A binder at this site on the AraC family ligand binding domain-containing protein from Ruminococcus gnavus faced a mixed chemical problem: covering hydrophobic and aromatic side chains while accommodating the backbone groups and charges among them. All the structures and binding outcomes here were computed, and none was measured.

The target sequence: MSIIDNIRLTFLYIEFYSMGKTWVYPESYIPYNIFRYIEKGKAEFCIDGEEITVKENQIVYIPQGCRMSCRALSESFEFYSLRFTTSVFYEGEDVLKEYYGIPRIIENENEDYYFKEICKWVKKDCRVKNCFVRGYLDLLIGTLAMLFMIS

The starting minibinder, 67 residues long: DIIEIAEFLVELVGSSLSKEEKKQLFQEAIDVLYLMERSGNQLSDEEIVEVLVNIIRVYIRRAKKEQ

Folding the sequences together gives this model.
Amino acid sequence: MSIIDNIRLTFLYIEFYSMGKTWVYPESYIPYNIFRYIEKGKAEFCIDGEEITVKENQIVYIPQGCRMSCRALSESFEFYSLRFTTSVFYEGEDVLKEYYGIPRIIENENEDYYFKEICKWVKKDCRVKNCFVRGYLDLLIGTLAMLFMIS
Amino acid sequence: DIIEIAEFLVELVGSSLSKEEKKQLFQEAIDVLYLMERSGNQLSDEEIVEVLVNIIRVYIRRAKKEQ
């Protein structure tokens, strides 16, 4: 069984943000993977020089190691921001794209459920909260991997 | 001490980086440790080291590509 078949995910942080039309996230180096589920509004992201518009009910994949900037394009821009790392380092830089085929923009079907559950569980005063956080993170990434892996 | 471990790992793994790059990398590592603390993560020392090594290695690869 290869190291790629045993990729582990490590949860770092999740938060729900509610931003106004003037919000700007200046260009920064991103040291971990970020998935953002957009609950309301839209924004322009620039990821390693590629400009994309992300809107309500989409998920954006911001890969570890990129340079990213973002600005709101709507009066309200609200999203969950999930940050995590993987156990795998390879000559390729973008493990989730290269091995799971996960794209930059993903149309949400029901994956927002996992973002919301992670956010809910991380705030609980409960000894087993990290089991649920890890479990929902694994389900999110596994679900996306199944959706985008071909053959 | 996790801070001392982060400093050691940056020096050991990042030996090919400039002084400025090591300083930036160390700051990134510290910011991530702070972020995990804010989220209430109760990661083991082994898990924390794994995260740090991951971040350091990715930074080094990007720094070399941007030369």
């Amino acid at each position: 069984m290869s190291i790629i078949d045993n990729i582990r995910l490590t949860f770092l942080y999740i938060e729900f943000y509610s931003m106004g039309k003037t919000w700007v996230y200046p260009e920064s180096y991103i040291p971990y993977n970020i998935f953002r589920y957009i609950e309301k509004g839209k924004a322009e992201f620039c990821i390693d020089g590629e400009e994309i518009t992300v809107k309500e009910n989409q998920i954006v994949y911001i890969p570890q190691g990129c340079r990213m900037s973002c600005r709101a394009l709507s009066e309200s821009f609200e999203f969950y921001s999930l940050r995590f790392t993987t156990s795998v380092f390879y000559e390729g830089e973008d493990v989730l794209k290269e091995y799971y085929g996960i794209p930059r923009i993903i149309e949400n079907e029901n994956e927002d459920y996992y973002f919301k559950e992670i956010c809910k569980w991380v705030k609980k005063d409960c000894r087993v909260k990290n089991c649920f956080v890890r479990g929902y993170l694994d389900l999110l990434i596994g679900t996306l991997a199944m959706l985008f892996m071909i053959s | 001490d996790i801070i001392e471990i982060a400093e050691f790992l940056v020096e050991l793994v990042g030996s090919s980086l400039s002084k400025e790059e090591k300083k930036q990398l160390f700051q990134e590592a510290i910011d991530v440790l702070y972020l995990m603390e804010r989220s209430g993560n109760q990661l083991s020392d082994e898990e924390i080291v794994e995260v740090l090594v991951n971040i350091i290695r990715v930074y080094i690869r990007r720094a070399k590509k941007e030369q």

Each step altered the parent sequence, meaning the best design up to that point.

Step 1 changed N to H at position 41, in the binder loop between helices 2 and 3, where the asparagine hydrogen-bonded to the backbone of target F11 and L12. The predicted interaction suffered badly, and the variant could not be placed reliably. The ring probably could not reproduce the amide's hydrogen bonds.

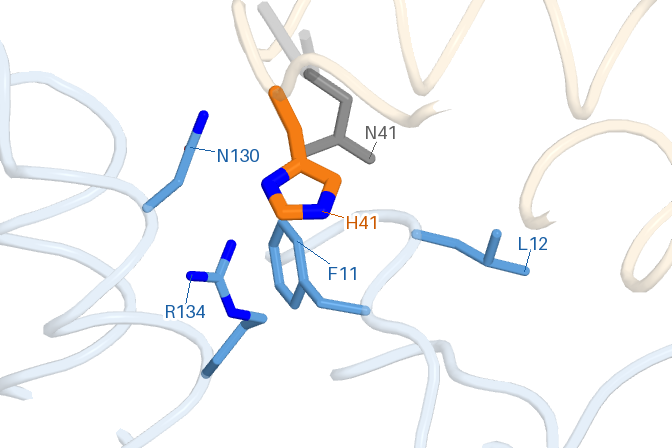
N to H at position 41, with the old side chain gray, the new one orange, and target F11, L12, N130 and R134 blue. Throughout, dashed lines are the polar contacts of just the one model drawn; only those that persist from model to model count as bonds in the text.

Step 2 changed E to D at position 28, a helix 2 site grazing target Y29 and P31. With aspartate introduced, predicted affinity fell steeply. D28 grazed the same pair, and although binder S39 slipped off target Y13, the contacts did not explain so large a loss.

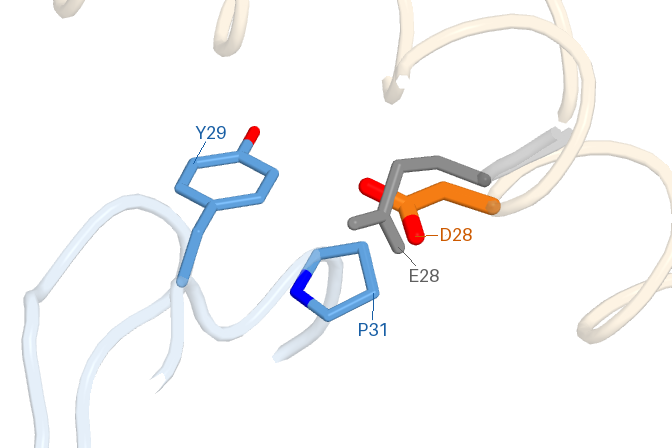
E to D at position 28, beside target Y29 and P31.

Step 3 combined L to E at position 35, R to K at 61 and E to Q at 66. On helix 2, the leucine had rested against target Y13, Y32 and R83; on helix 3, the arginine had bonded to the target's Y90 backbone and the glutamate to its R67. Modelled binding was much weaker than in the parent sequence. E35 retained only Y13, and both helix 3 bonds vanished. Charge on the aromatic patch was one plausible cause.

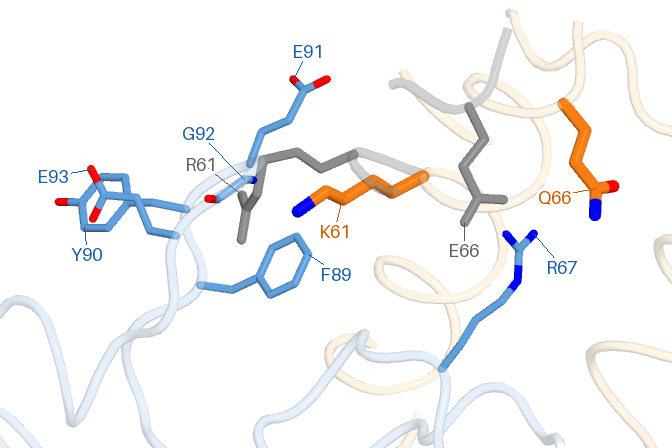
R to K at position 61 and E to Q at 66, with target R67 and F89 through E93.

Step 4 made three changes in helix 3: E to S at position 50, R to I at 57 and K to A at 65. The old residues had, respectively, salt-bridged target R8, leaned on F89 and brushed E93. The computed interaction suffered severely, leaving no trustworthy pose. Losing the salt bridge may have contributed.

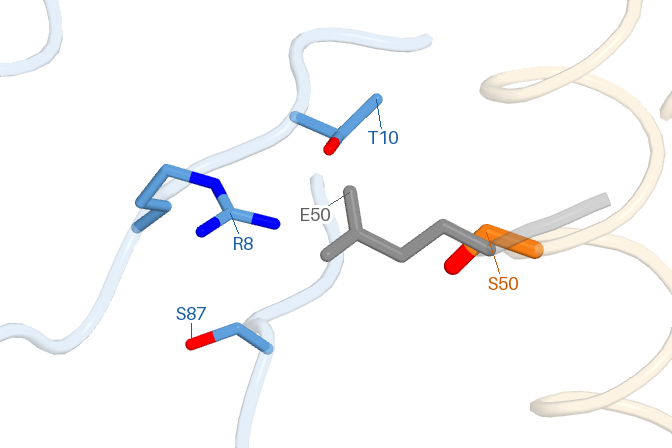
E to S at position 50, near target R8, T10 and S87.

Step 5 changed E to G at position 28, N to E at 41 and Q to S at 42. Only the asparagine had been firmly engaged, with the backbone of target F11 and L12. Predicted affinity dropped sharply. E41 lay against target N130 without those bonds, perhaps because a carboxylate cannot donate a hydrogen bond.

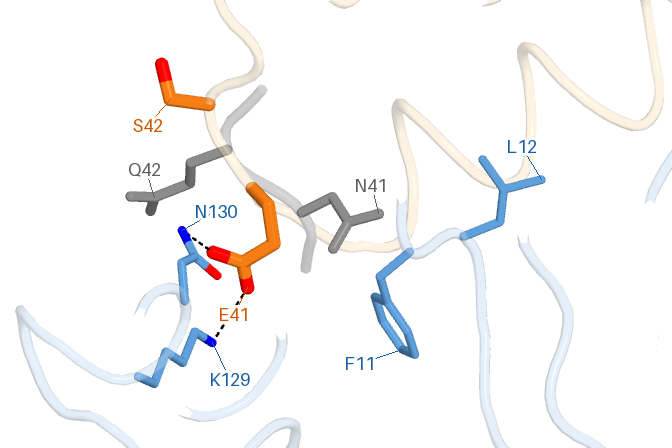
N to E at position 41 and Q to S at 42, with target F11, L12, K129 and N130.

Step 6 changed E to D at position 66, shortening the salt-bridge partner of target R67. Modelled binding was essentially unchanged, and the parent sequence stayed. D66 made no lasting contact, suggesting that this bridge was dispensable.

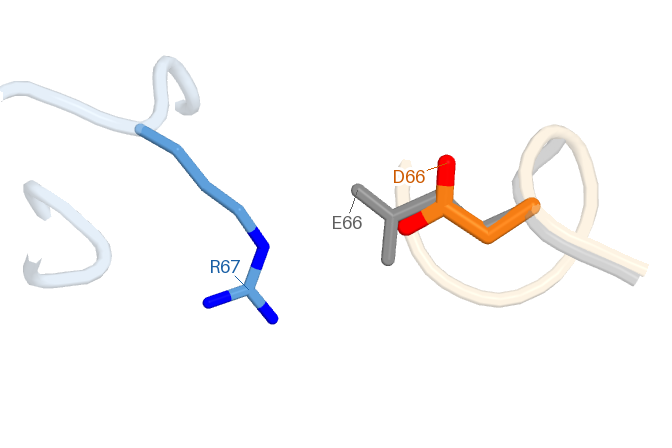
E to D at position 66, with target R67.

Step 7 changed K to E at position 19, L to M at 35 and R to Y at 62. The lysine had no regular partner, the leucine covered the aromatic patch, and the arginine lay against target Y29 and G65, bonding to the G65 backbone and pairing with D48. The predicted interaction suffered heavily. Without a reliable pose, no single change could be blamed.

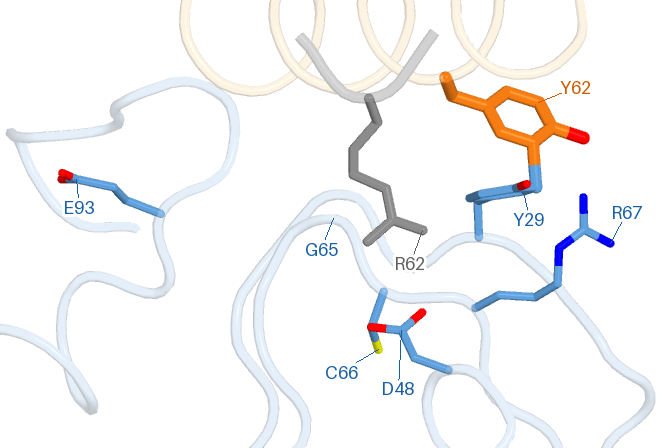
R to Y at position 62, among target Y29, D48, G65 and R67.

Step 8 changed L to H at position 35, V to L at 58 and R to M at 62. The old residues had touched the target's aromatic patch, Q64, and the group of Y29, D48 and G65, respectively. Computed affinity fell a long way, and the placement became uncertain. A polar ring on the patch was one possible cause.

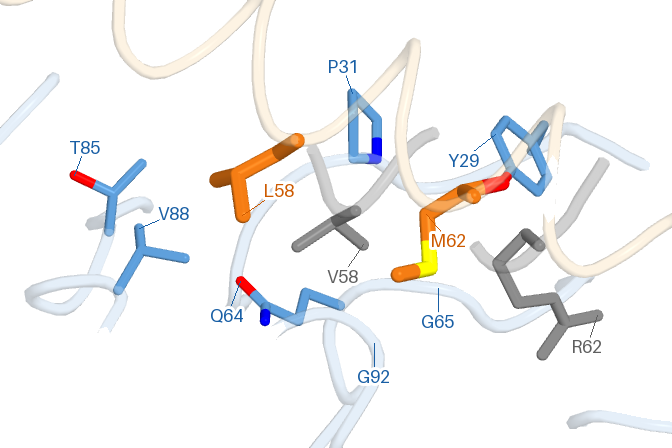
R to M at position 62 and V to L at 58, near target Y29, P31, Q64 and G65.

Step 9 changed only L to H at position 35, opposite target Y13, Y32 and R83. Predicted binding was far weaker than in the parent sequence. H35 kept just Y13, and binder R38 lost its hold on that tyrosine. As with glutamate, a polar side chain seemed a poor cover for these rings.

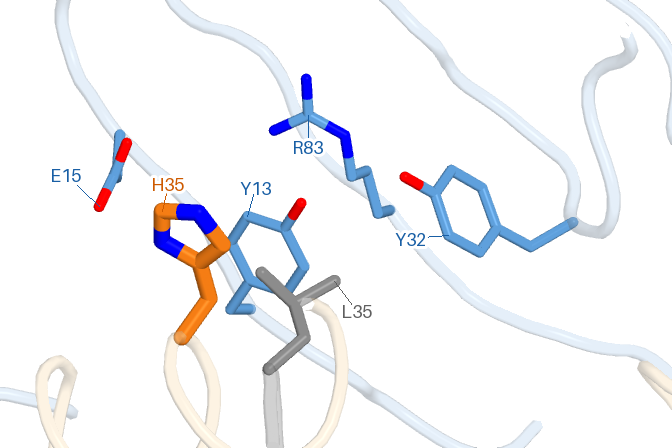
L to H at position 35, with target Y13, E15, Y32 and R83.

Step 10 changed M to F at position 36, R to G at 57 and V to A at 58, whose target partners were L12, F89 and Q64. The modelled interaction suffered, though less drastically. F36 and A58 kept their partners, but G57 left F89. Lost packing and glycine's poor helix propensity may both have mattered.

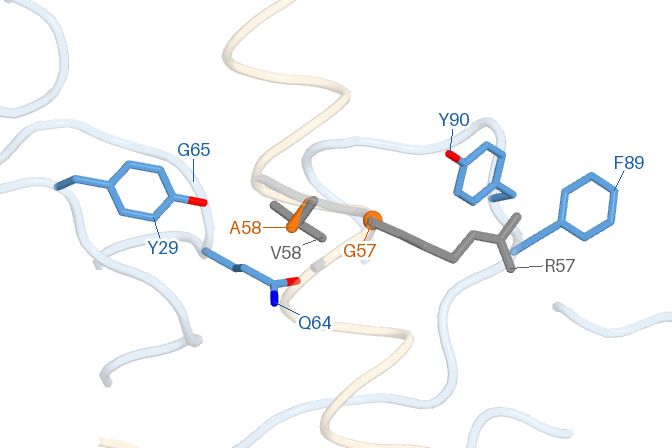
V to A at position 58 and R to G at 57, near target Q64, G65 and F89.

Step 11 changed N to S at position 41, E to D at 50 and I to V at 55. The first two had bonded to the target's strand backbone and R8, while the isoleucine skimmed its P31, Q64 and T85. Predicted affinity plunged, and no dependable pose emerged. The shorter side chains possibly could not reach their partners.

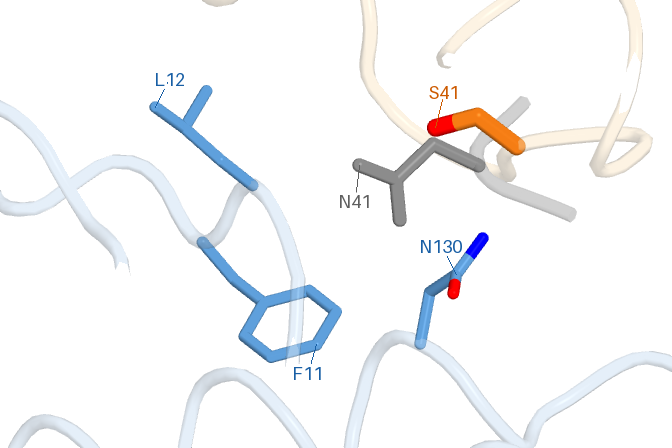
N to S at position 41, overlaid on the parent sequence's pose, with target F11, L12 and N130.

Step 12 changed E to K at position 50, the partner of target R8. Computed binding weakened greatly, with no convincing placement. Repulsion replacing a salt bridge was the likely reason.

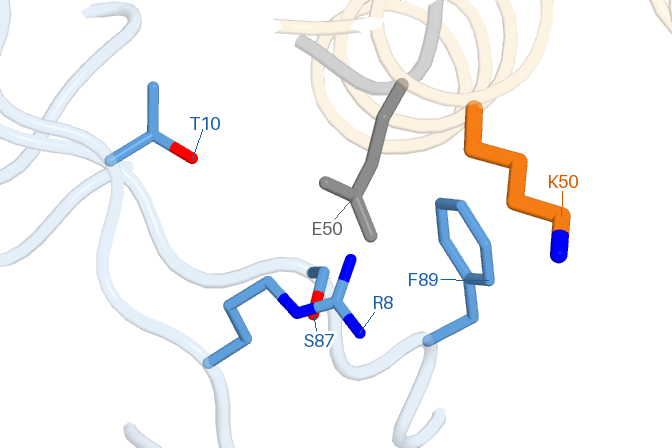
E to K at position 50, near target R8, T10, S87 and F89.

Step 13 changed V to A at position 32, E to V at 50 and N to L at 54. The valine had touched target L12 and Y32, the glutamate had paired with R8, and the asparagine had bonded to Q64 and the T86 backbone. The predicted interaction suffered greatly. The pose was unreliable, but nonpolar residues at 50 and 54 presumably left polar partners unsatisfied.

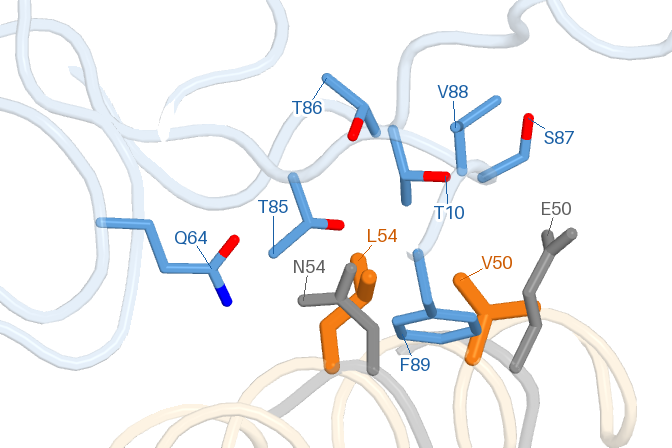
N to L at position 54 and E to V at 50, overlaid on the parent sequence's pose, with target T10, Q64 and T85 through F89.

Step 14 changed L to Y at position 43, a loop site resting on target T10. With tyrosine introduced, predicted affinity rose, and this became the parent sequence. Y43 hydrogen-bonded to the backbone of target F11 and L12, while the loop's own backbone engaged target K129 and N130. Binder R38 lost its salt bridge to target E15, and binder S39 and N41 gave up bonds to the strand. The tyrosine hydroxyl apparently took over some of that anchoring.

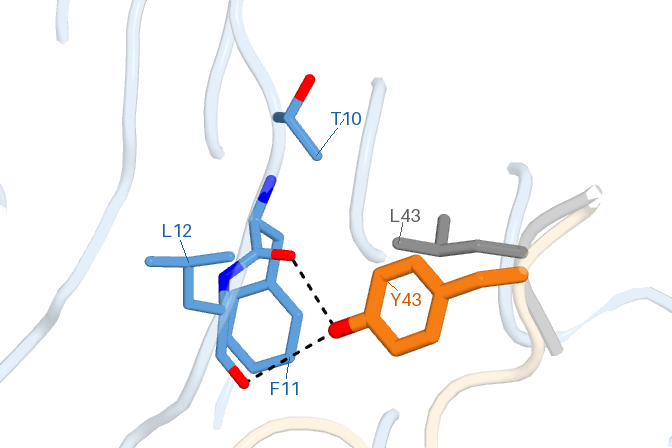
L to Y at position 43, beside target T10, F11 and L12.

Step 15 changed L to M at position 35, S to Q at 39 and N to M at 41. The leucine covered the aromatic patch, while the serine and asparagine now merely rested on target Y13 and F11. Modelled binding improved, and all three were carried forward. M35 held the patch and added target L12. Q39 reached target V122 and bonded to K129 and the I14 backbone, and M41 settled among target F11, V122, K129, N130 and V133. Binder E47 also paired with target R134. Y43 may have freed position 41 for hydrophobic packing, though no change was isolated.

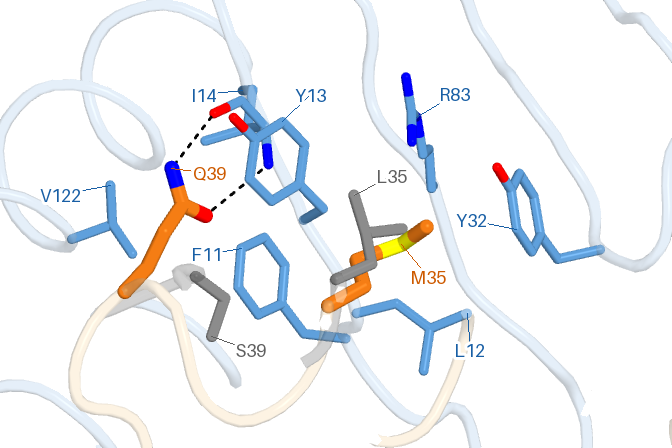
S to Q at position 39 and L to M at 35, with target Y13, I14, Y32, R83 and V122.

Step 16 changed N to S at position 54, which bonded to target Q64 and the T86 backbone. The predicted interaction was largely unaffected, and the asparagine stayed. S54 lost T86 but still bonded to Q64, so a small polar residue seemed sufficient.

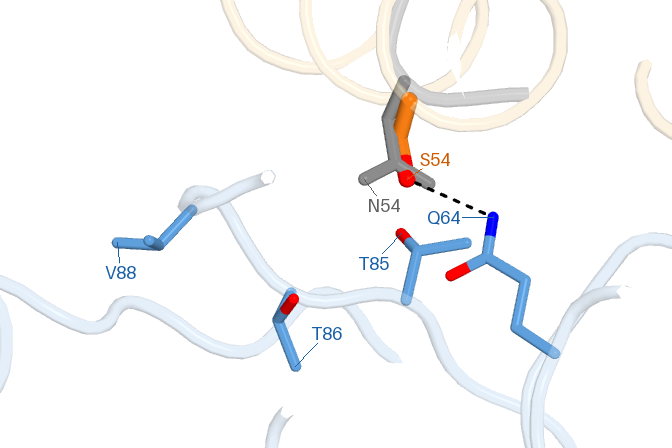
N to S at position 54, with target Q64, T85, T86 and V88.

Step 17 changed E to I at position 28, R to L at 57 and R to Y at 62. The glutamate had grazed target Y29 and P31, the first arginine had held F89, and the second had engaged Y29, D48 and G65. Computed affinity rose, giving a new parent sequence. I28 packed against target Y29 and P31, L57 stayed on target F89, and Y62 lay against target Y29 and R67, hydrogen-bonding to the latter. Better nonpolar coverage probably outweighed the lost salt bridges. Y62, like M35, had appeared in step 7, so an unfavorable combination need not rule out its members.

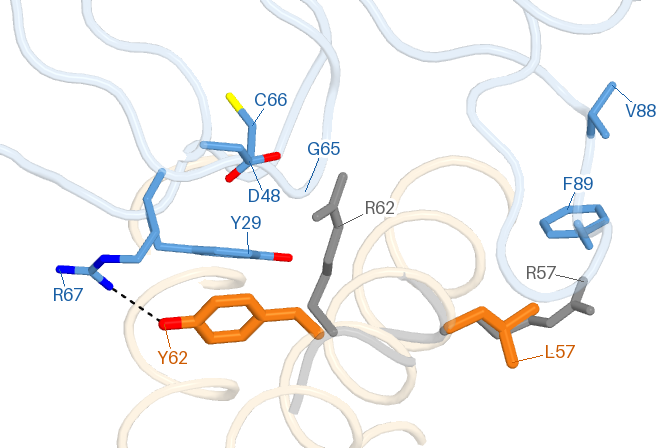
R to Y at position 62 and R to L at 57, with target Y29, D48, R67 and F89.

Step 18 changed Q to N at position 42, Y to L at 43 and Y to P at 62. These sites had engaged target N130 and R134, T10 and F11, and Y29 and R67, respectively. Predicted binding was much weaker than in the parent sequence. All those contacts faded or disappeared. Leucine lacks the anchoring hydroxyl, and proline probably disturbed helix 3.

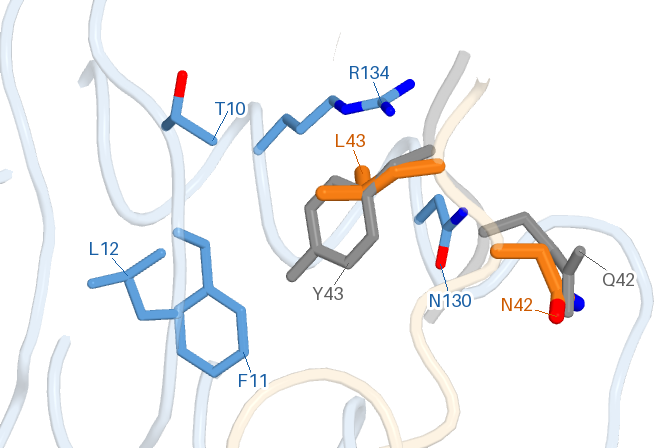
Y to L at position 43 and Q to N at 42, with target T10, F11, N130 and R134.

Step 19 changed R to I at position 38, Y to H at 43 and Y to R at 59. The arginine had touched target Y13, the first tyrosine T10 and the F11 backbone, and the second Y29. The modelled interaction suffered. I38 and R59 kept their partners, but H43 lost the backbone bond, perhaps because histidine was too short.

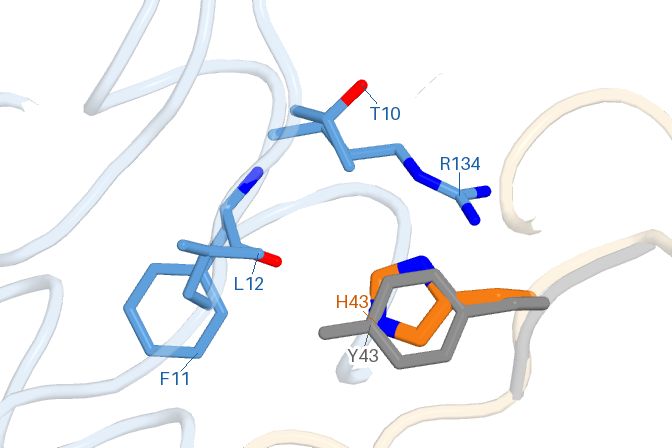
Y to H at position 43, near target T10, F11, L12 and R134.

The best design came from step 17, carrying I28, M35, Q39, M41, Y43, L57 and Y62. It had a confidently modelled interface and was predicted to bind far better than the start.

Its sequence: DIIEIAEFLVELVGSSLSKEEKKQLFQIAIDVLYMMERQGMQYSDEEIVEVLVNIILVYIRYAKKEQ

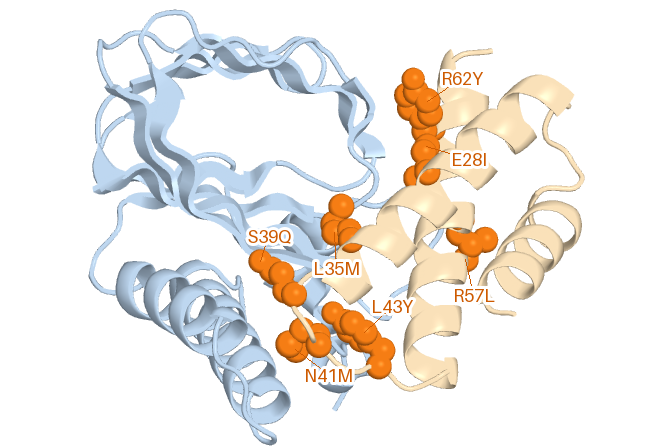
The final complex, with the target pale blue, the binder pale orange and the changed side chains as orange spheres.

The predictions favored a binder with hydrophobic residues at 28, 32, 35 and 36, covering target L12, Y13, Y29, P31 and Y32. In the loop, they favored tyrosine at 43 and glutamine at 39 bonding to the target backbone, with methionine at 41 packed between the target's strand and helices. On helix 3, they favored glutamate at 50 opposite target R8, a polar residue at 54 for target Q64, enough side chain at 57 to cover target F89 and, alongside I28 and L57, tyrosine at 62. The clearest things to avoid were histidine at 35, aspartate at 28, a positive charge at 50, and changes that left the loop without a hydrogen bond to the target's F11 backbone.